How can a small protein grip a surface where charged side chains surround a few nonpolar ones? This site on ribosome-recycling factor from Pectobacterium atrosepticum poses that problem, with glutamates and arginines lying beside alanines, a methionine and a terminal phenylalanine.

Target sequence: MTNEIRKDAETRMDKCVEAFKNQINRIRTGRASPSILDGIHVEYYGSATPLRQLANVVVEDSRTLAISVFDRSLSPAVEKAIMASDLGLNPSSAGTVIRVPLPPLTEERRKDLIKVVRGEAEQGRISVRNVRRDANDKFKALLKDKAISEDEERRAQDDVQKLTDNFIKKVDVALAEKEAELMEF

Starting three-helix minibinder: SRERIRRLVERALEAVERFQRSGGGDKEMREILIWKVKTLIRIVKVNDNDPELLRILKYLLDILESSQ

Predicted starting complex, target first:
Amino acid sequence: MTNEIRKDAETRMDKCVEAFKNQINRIRTGRASPSILDGIHVEYYGSATPLRQLANVVVEDSRTLAISVFDRSLSPAVEKAIMASDLGLNPSSAGTVIRVPLPPLTEERRKDLIKVVRGEAEQGRISVRNVRRDANDKFKALLKDKAISEDEERRAQDDVQKLTDNFIKKVDVALAEKEAELMEF
Amino acid sequence: SRERIRRLVERALEAVERFQRSGGGDKEMREILIWKVKTLIRIVKVNDNDPELLRILKYLLDILESSQ
């Protein structure tokens, strides 16, 4: 009865927090990641071929990607594709490796991104509170049907409020961690 | 992490020291630094509320705001 409603609320609140985390993880920082180049395609035997099929892309340091093209005759085409991609990247070759330094975020862009992640956090907190509201509505219906007492309703509401506080804290912690990442890079 | 946050506080300290050595007259840089220090205060409060880091950040904010 009330335990089942509380357990359902906990599961739904966890999904709210995971959805928030997934949304902010898509926001690019200035940190190097091979996924930055996922959209790059290179002409290979007449076909636009994803770069990840033609090269090994690794993080050389926190702001630099290193690309080792499997067929070295393609290195100029790979450099050209990266230059043409509108990512603002300037690759350079050093022997067998193409280095792609990533520019740091501008301060204006950093402020914009922090504003965006804060907006996503507010939506996450709202979603958690909506789950609380739905659970409390179910407790009220059980009381009206005389399936639980007033004391049982009050205890159930207090338990769900504690869940709500815990999951809102998880949103706030994830937000602060993303803000720190954006501040770093 | 705590290590990332400590690095950010150290960078803020170094940046404010450089700003003071430059004479402290760049109003745009002062506004950027104030924003960064305020943002770091929020981050530290949520993470672990470390009183030593907060003392440093509040000191930096006082320097930046009192030099206007």
């Amino acid at each position: 009865m009330t335990n089942e409603i509380r357990k359902d609320a906990e599961t739904r609140m966890d999904k709210c927090v995971e959805a928030f985390k997934n949304q902010i993880n898509r926001i690019r920082t200035g940190r190097a990641s091979p996924s930055i180049l996922d959209g790059i395609h290179v002409e290979y035997y007449g076909s636009a071929t994803p770069l990840r099929q033609l090269a090994n892309v690794v993080v050389e340091d926190s702001r630099t990607l290193a690309i080792s093209v499997f067929d070295r005759s393609l290195s100029p085409a790979v450099e050209k594709a990266i230059m043409a991609s509108d990512l603002g990247l300037n690759p350079s070759s050093a022997g067998t490796v193409i280095r792609v330094p990533l520019p740091p975020l501008t301060e204006e862009r950093r402020k914009d991104l922090i504003k965006v992640v804060r907006g996503e956090a507010e939506q996450g907190r709202i979603s958690v509170r909506n789950v609380r509201r739905d659970a409390n509505d179910k407790f009220k219906a059980l009381l009206k049907d005389k399936a639980i007492s007033e004391d049982e309703e009050r205890r159930a509401q207090d338990d769900v409020q504690k869940l709500t506080d815990n999951f809102i804290k998880k949103v706030d912690v994830a937000l602060a961690e993303k803000e720190a990442e954006l501040m770093e890079f | 992490s705590r290590e990332r946050i400590r690095r950010l506080v150290e960078r803020a300290l170094e940046a404010v020291e450089r700003f003071q050595r430059s004479g402290g007259g760049d109003k745009e840089m002062r506004e950027i630094l104030i924003w960064k220090v305020k943002t770091l205060i929020r981050i530290v409060k949520v993470n672990d509320n470390d009183p030593e880091l907060l003392r440093i950040l509040k000191y930096l904010l006082d320097i930046l705001e009192s030099s206007q």

All structures and binding changes here are computed predictions rather than measurements. Each design changes the binder and is compared with the baseline, the best design so far.

## Design 1

Q: What follows from Met29 to Leu, Thr39 to Val and Asp62 to Arg? Only Thr39 has a steady partner, target Met183.

A: Predicted binding is essentially unchanged, and the baseline stays. Val39 keeps that contact, while Leu29 and Arg62 find none.

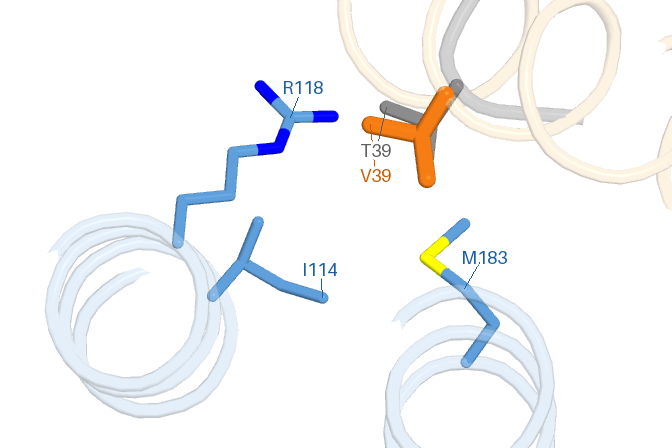
Thr39 to Val near target Ile114, Arg118 and Met183, with the old side chain gray, the new orange and target residues blue. The close-ups each come from a single predicted structure, whose polar contacts are dashed; the text follows the consensus of the predictions, so the two can differ.

## Design 2

Q: What if Thr39 to Val accompanies Arg42 to Lys and Ile43 to Val? Along helix 2, Thr39 touches target Met183, Arg42 forms a salt bridge with target Glu179 near Arg118, and Ile43 rests on target Glu179 and Ala180.

A: The design is far inferior by the score and is dropped. It cannot be placed reliably on the target, so contacts offer no explanation.

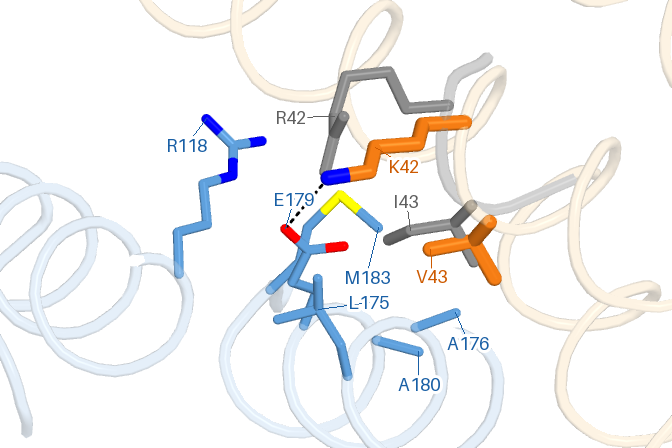
Ile43 to Val and Arg42 to Lys near target Arg118, Ala176, Glu179 and Ala180.

## Design 3

Q: Suppose Arg42 to Lys and Ile43 to Val, both beside target Glu179, come with Asn47 to Leu instead? Asn47, further along helix 2, has no steady contact.

A: Predicted affinity increases slightly, and all three changes enter the baseline. Lys42 keeps the salt bridge, Val43 meets target Ala176, and Leu47 covers target Val173, Ala176 and Glu177. Binder Ala12, Ala15 and Leu33 gain target Phe185, while binder Arg4 loses target Glu184. Broader nonpolar contact may explain the gain.

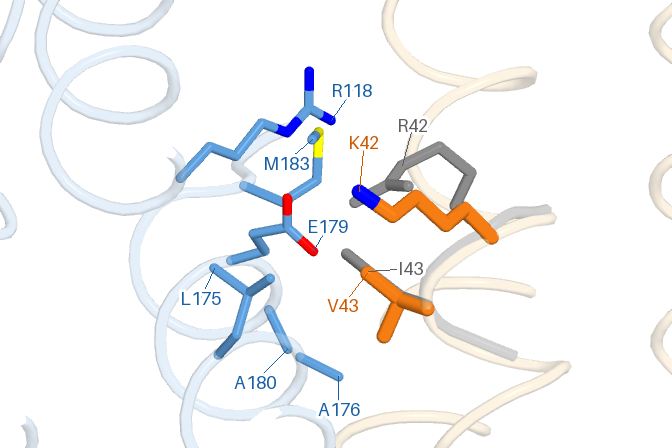
Ile43 to Val and Arg42 to Lys beside target Arg118, Ala176, Glu179 and Ala180.

## Design 4

Q: How do Arg4 to Thr, Leu8 to Ile and Lys42 to Asp fare? Arg4 and Lys42 pair with target Glu181 and Glu179, respectively, and Leu8 touches target Ala180 and Met183.

A: Predicted affinity holds about level, and nothing is kept. Both salt bridges vanish and Ile8 only grazes the target, while binder Lys36 gains a hydrogen bond to the backbone of target Met183. The bridges may contribute little, or their loss may be offset.

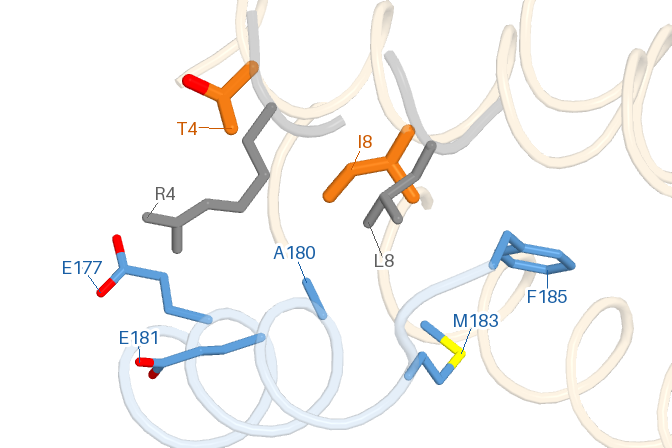
Leu8 to Ile and Arg4 to Thr near target Ala180, Glu181, Met183 and Phe185.

## Design 5

Q: What does Trp35 to Glu do? This helix 2 ring lies against target Arg110, Lys111, Ile114 and Met183.

A: Predicted binding is about unchanged, so Trp35 stays. Glu35 forms a salt bridge with target Arg118, which also hydrogen-bonds to binder Thr39. Polar contacts apparently compensate for the lost packing.

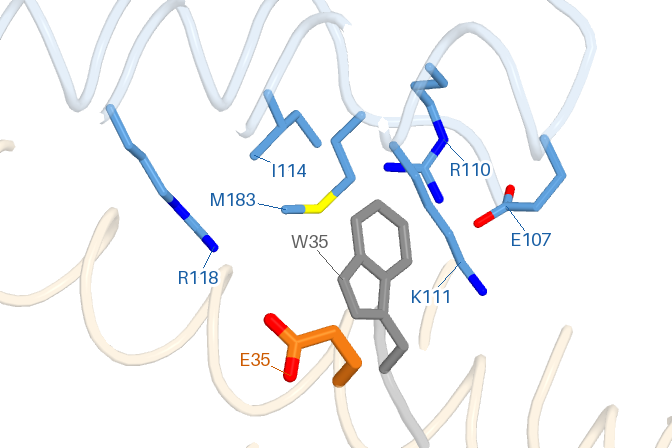
Trp35 to Glu among target Arg110, Lys111, Ile114, Arg118 and Met183.

## Design 6

Q: What about Trp35 to Asp, Lys36 to Trp and Lys42 to Trp? Trp35 covers the patch around target Ile114, and Lys42 pairs with target Glu179. Lys36 pairs with target Glu107, touches target Met183 and Phe185, and hydrogen-bonds to the backbone of target Glu184.

A: The set is predicted to destabilize the complex greatly and is discarded. The binder sits differently, with Asp35 pairing with target Arg118, Trp36 lying around target Ala176 and Ala180, and Trp42 making scant contact. Losing Lys36 may matter, but its effect is not isolated.

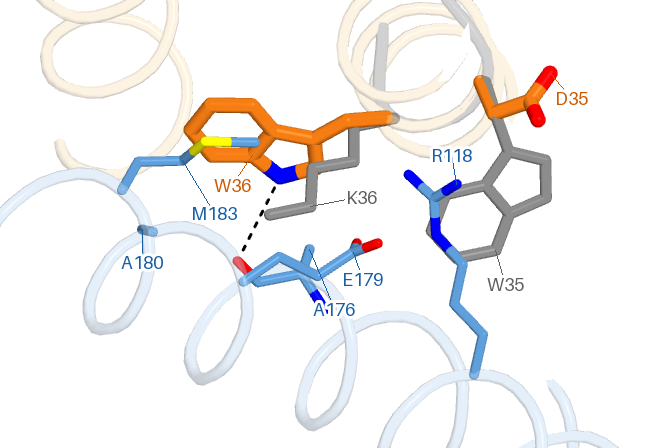
Lys36 to Trp and Trp35 to Asp near target Arg118, Ala176 and Met183, with the old binder overlaid on the new pose.

## Design 7

Q: How does Thr39 to Val behave alone on this baseline, where Thr39 touches target Met183?

A: It is expected to enhance affinity and is carried forward. Val39 meets the same methionine, and swapping a hydroxyl for a methyl probably suits that nonpolar neighbor. Context matters, since design 1 shows no gain. This binder also differs from design 2 only by Leu47, which points to an important role for that leucine.

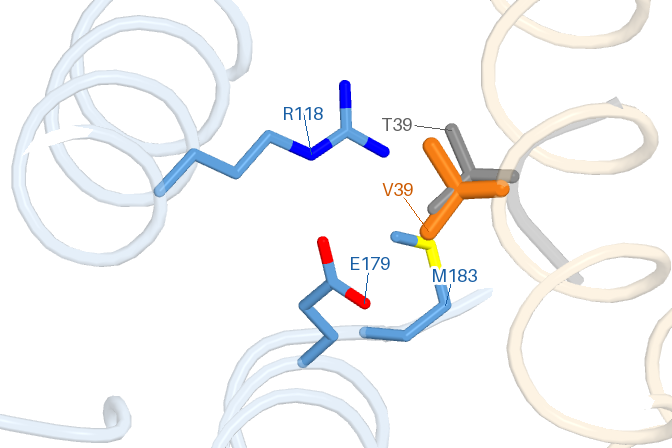
Thr39 to Val beside target Arg118, Glu179 and Met183.

## Design 8

Q: Does Arg11 to Met matter, where helix 1 just brushes target Phe185?

A: The designs are comparable by the score, so Arg11 remains. Met11 also only skims the ring, probably burying little extra surface.

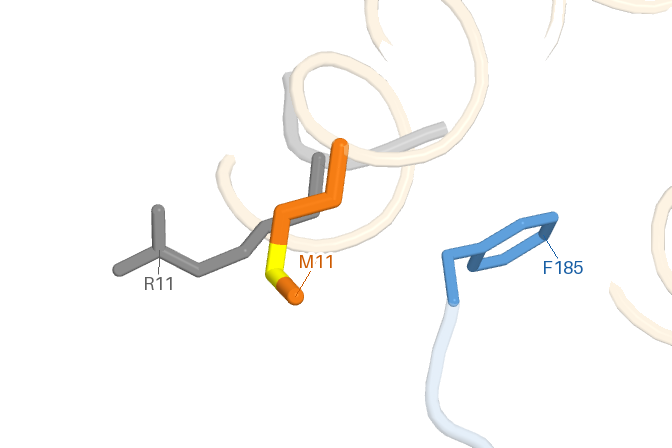
Arg11 to Met beside target Phe185.

## Design 9

Q: What comes of Val9 to Ile, Val39 to Phe and Asp48 to Ile? Only Val39 contacts the target, at Met183.

A: Predicted affinity decreases sharply, and the baseline stands. Phe39 additionally reaches target Ile114, Arg118 and Glu179, but binder Trp35 loses target Arg110 and Met183, and binder Ile32 loses target Glu107. The ring may displace its neighbors, though the two changes outside the interface could also contribute.

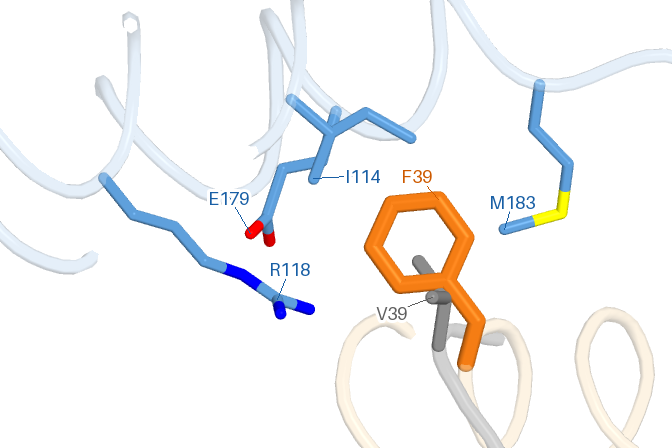
Val39 to Phe among target Ile114, Arg118, Glu179 and Met183.

## Design 10

Q: What happens with Ala15 to Leu, Lys36 to Gln and Leu47 to Tyr? Ala15 touches target Phe185, Lys36 links target Glu107 to the target's tail, and Leu47 covers target Val173, Ala176 and Glu177.

A: Predicted binding is greatly reduced, and none is kept. The binder shifts, placing Leu15 on target Met183 and Tyr47 on target Lys169, with Gln36 only loosely engaged. Added bulk or the lost salt bridge could be responsible.

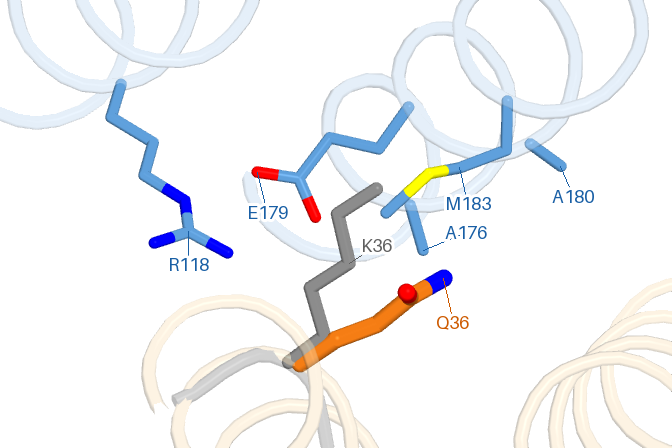
Lys36 to Gln near target Arg118, Glu179 and Met183, with the old binder overlaid on the new pose.

## Design 11

Q: What is the effect of Gln20 to Met, Gly25 to Arg and Tyr59 to Arg? These positions, in helix 1, a loop and helix 3, lack steady target contacts.

A: Expected affinity is about the same, leaving the baseline in place. The new side chains also stay off the target, which likely explains this.

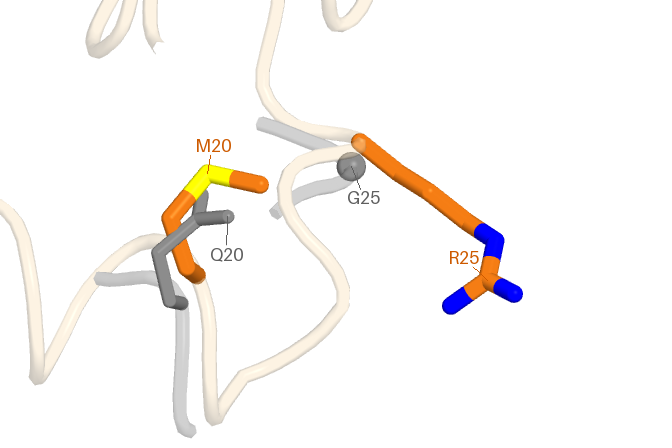
Gln20 to Met and Gly25 to Arg, with no target residue near enough to draw.

## Design 12

Q: How does Lys36 to Arg fare, at the link between target Glu107 and the target's tail?

A: Predicted binding is roughly unchanged, so Lys36 stays. Arg36 keeps the salt bridge and hydrogen-bonds to the backbone of target Met183, although several contacts with target Phe185 disappear. Either long, positive side chain seems to serve.

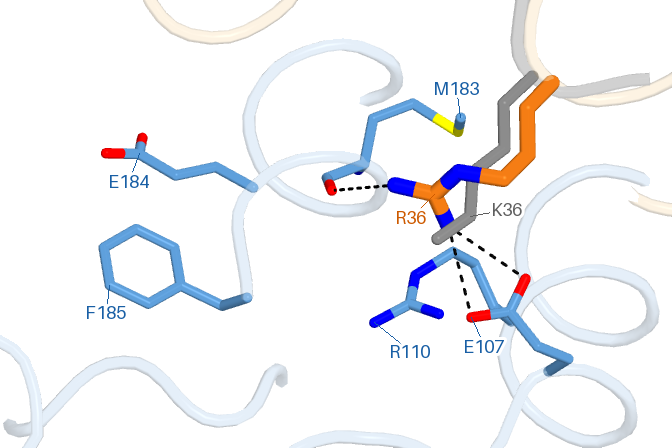
Lys36 to Arg among target Glu107, Arg110, Met183, Glu184 and Phe185.

## Design 13

Q: What does Leu8 to Val do, where helix 1 rests on target Ala180?

A: It is expected to reduce affinity and is dropped. Val8 touches target Phe185 instead, suggesting that valine is too short to preserve leucine's packing.

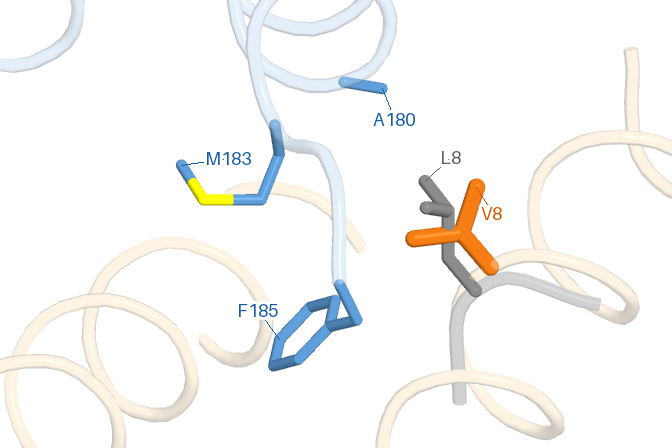
Leu8 to Val near target Ala180, Met183 and Phe185.

## Design 14

Q: What follows from Arg11 to Lys, Leu13 to Glu and Tyr59 to Arg? Arg11 grazes target Phe185, and the others have no steady partner.

A: The design is slightly superior by the score and becomes the baseline. Lys11 settles against target Phe185, and binder Leu8 gains target Met183. Closer packing may help, though Glu13 and Arg59, both off the interface, could share the credit.

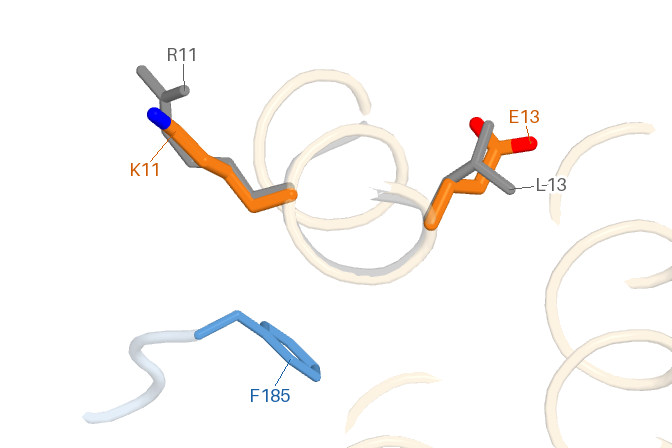
Arg11 to Lys and Leu13 to Glu, with target Phe185.

## Design 15

Q: How do Leu8 to Phe, Lys11 to Tyr and Val39 to Tyr fare? Leu8 touches target Ala180 and Met183, Lys11 target Phe185, and Val39 target Met183.

A: They are predicted to destabilize the complex strongly and are discarded. Phe8 meets target Ala180 and Glu181, Tyr11 skims target Phe185, and Tyr39 hydrogen-bonds to target Arg118 and Glu179. However, binder Lys36 loses its backbone hydrogen bond, and binder Val46 loses target Asp172 and Val173. The rings plausibly disturb the seating of helix 2.

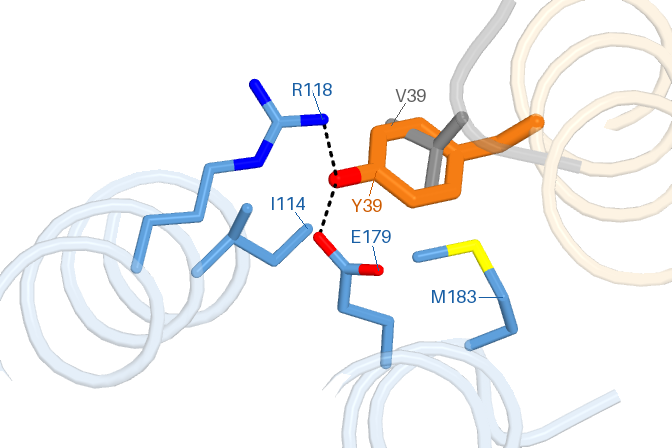
Val39 to Tyr among target Ile114, Arg118, Glu179 and Met183.

## What this target wants

Design 14 is the best overall, far superior to the start by the score. It carries Arg11 to Lys, Leu13 to Glu, Thr39 to Val, Arg42 to Lys, Ile43 to Val, Asn47 to Leu and Tyr59 to Arg.

Final sequence: SRERIRRLVEKAEEAVERFQRSGGGDKEMREILIWKVKVLIKVVKVLDNDPELLRILKRLLDILESSQ

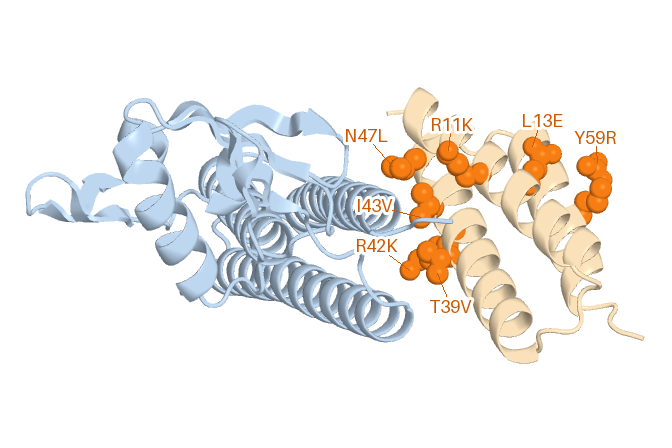
The final complex, with the target pale blue, the binder pale orange and side chains that differ from the start as orange spheres.

The predictions favor modest aliphatic side chains along helix 2: Val39 on target Met183, and Val43, Val46 and Leu47 around target Ala176. They also favor a long, positive residue at binder position 36 for target Glu107, and leucine's reach at position 8. Binder Lys11, Ala12, Ala15 and Leu40 surround target Phe185, while position 35 accepts tryptophan or glutamate.

The predictions disfavor valine at binder position 8. Aromatic rings at 39 and uncharged residues at 36 also look best avoided, although that evidence comes only from combined changes.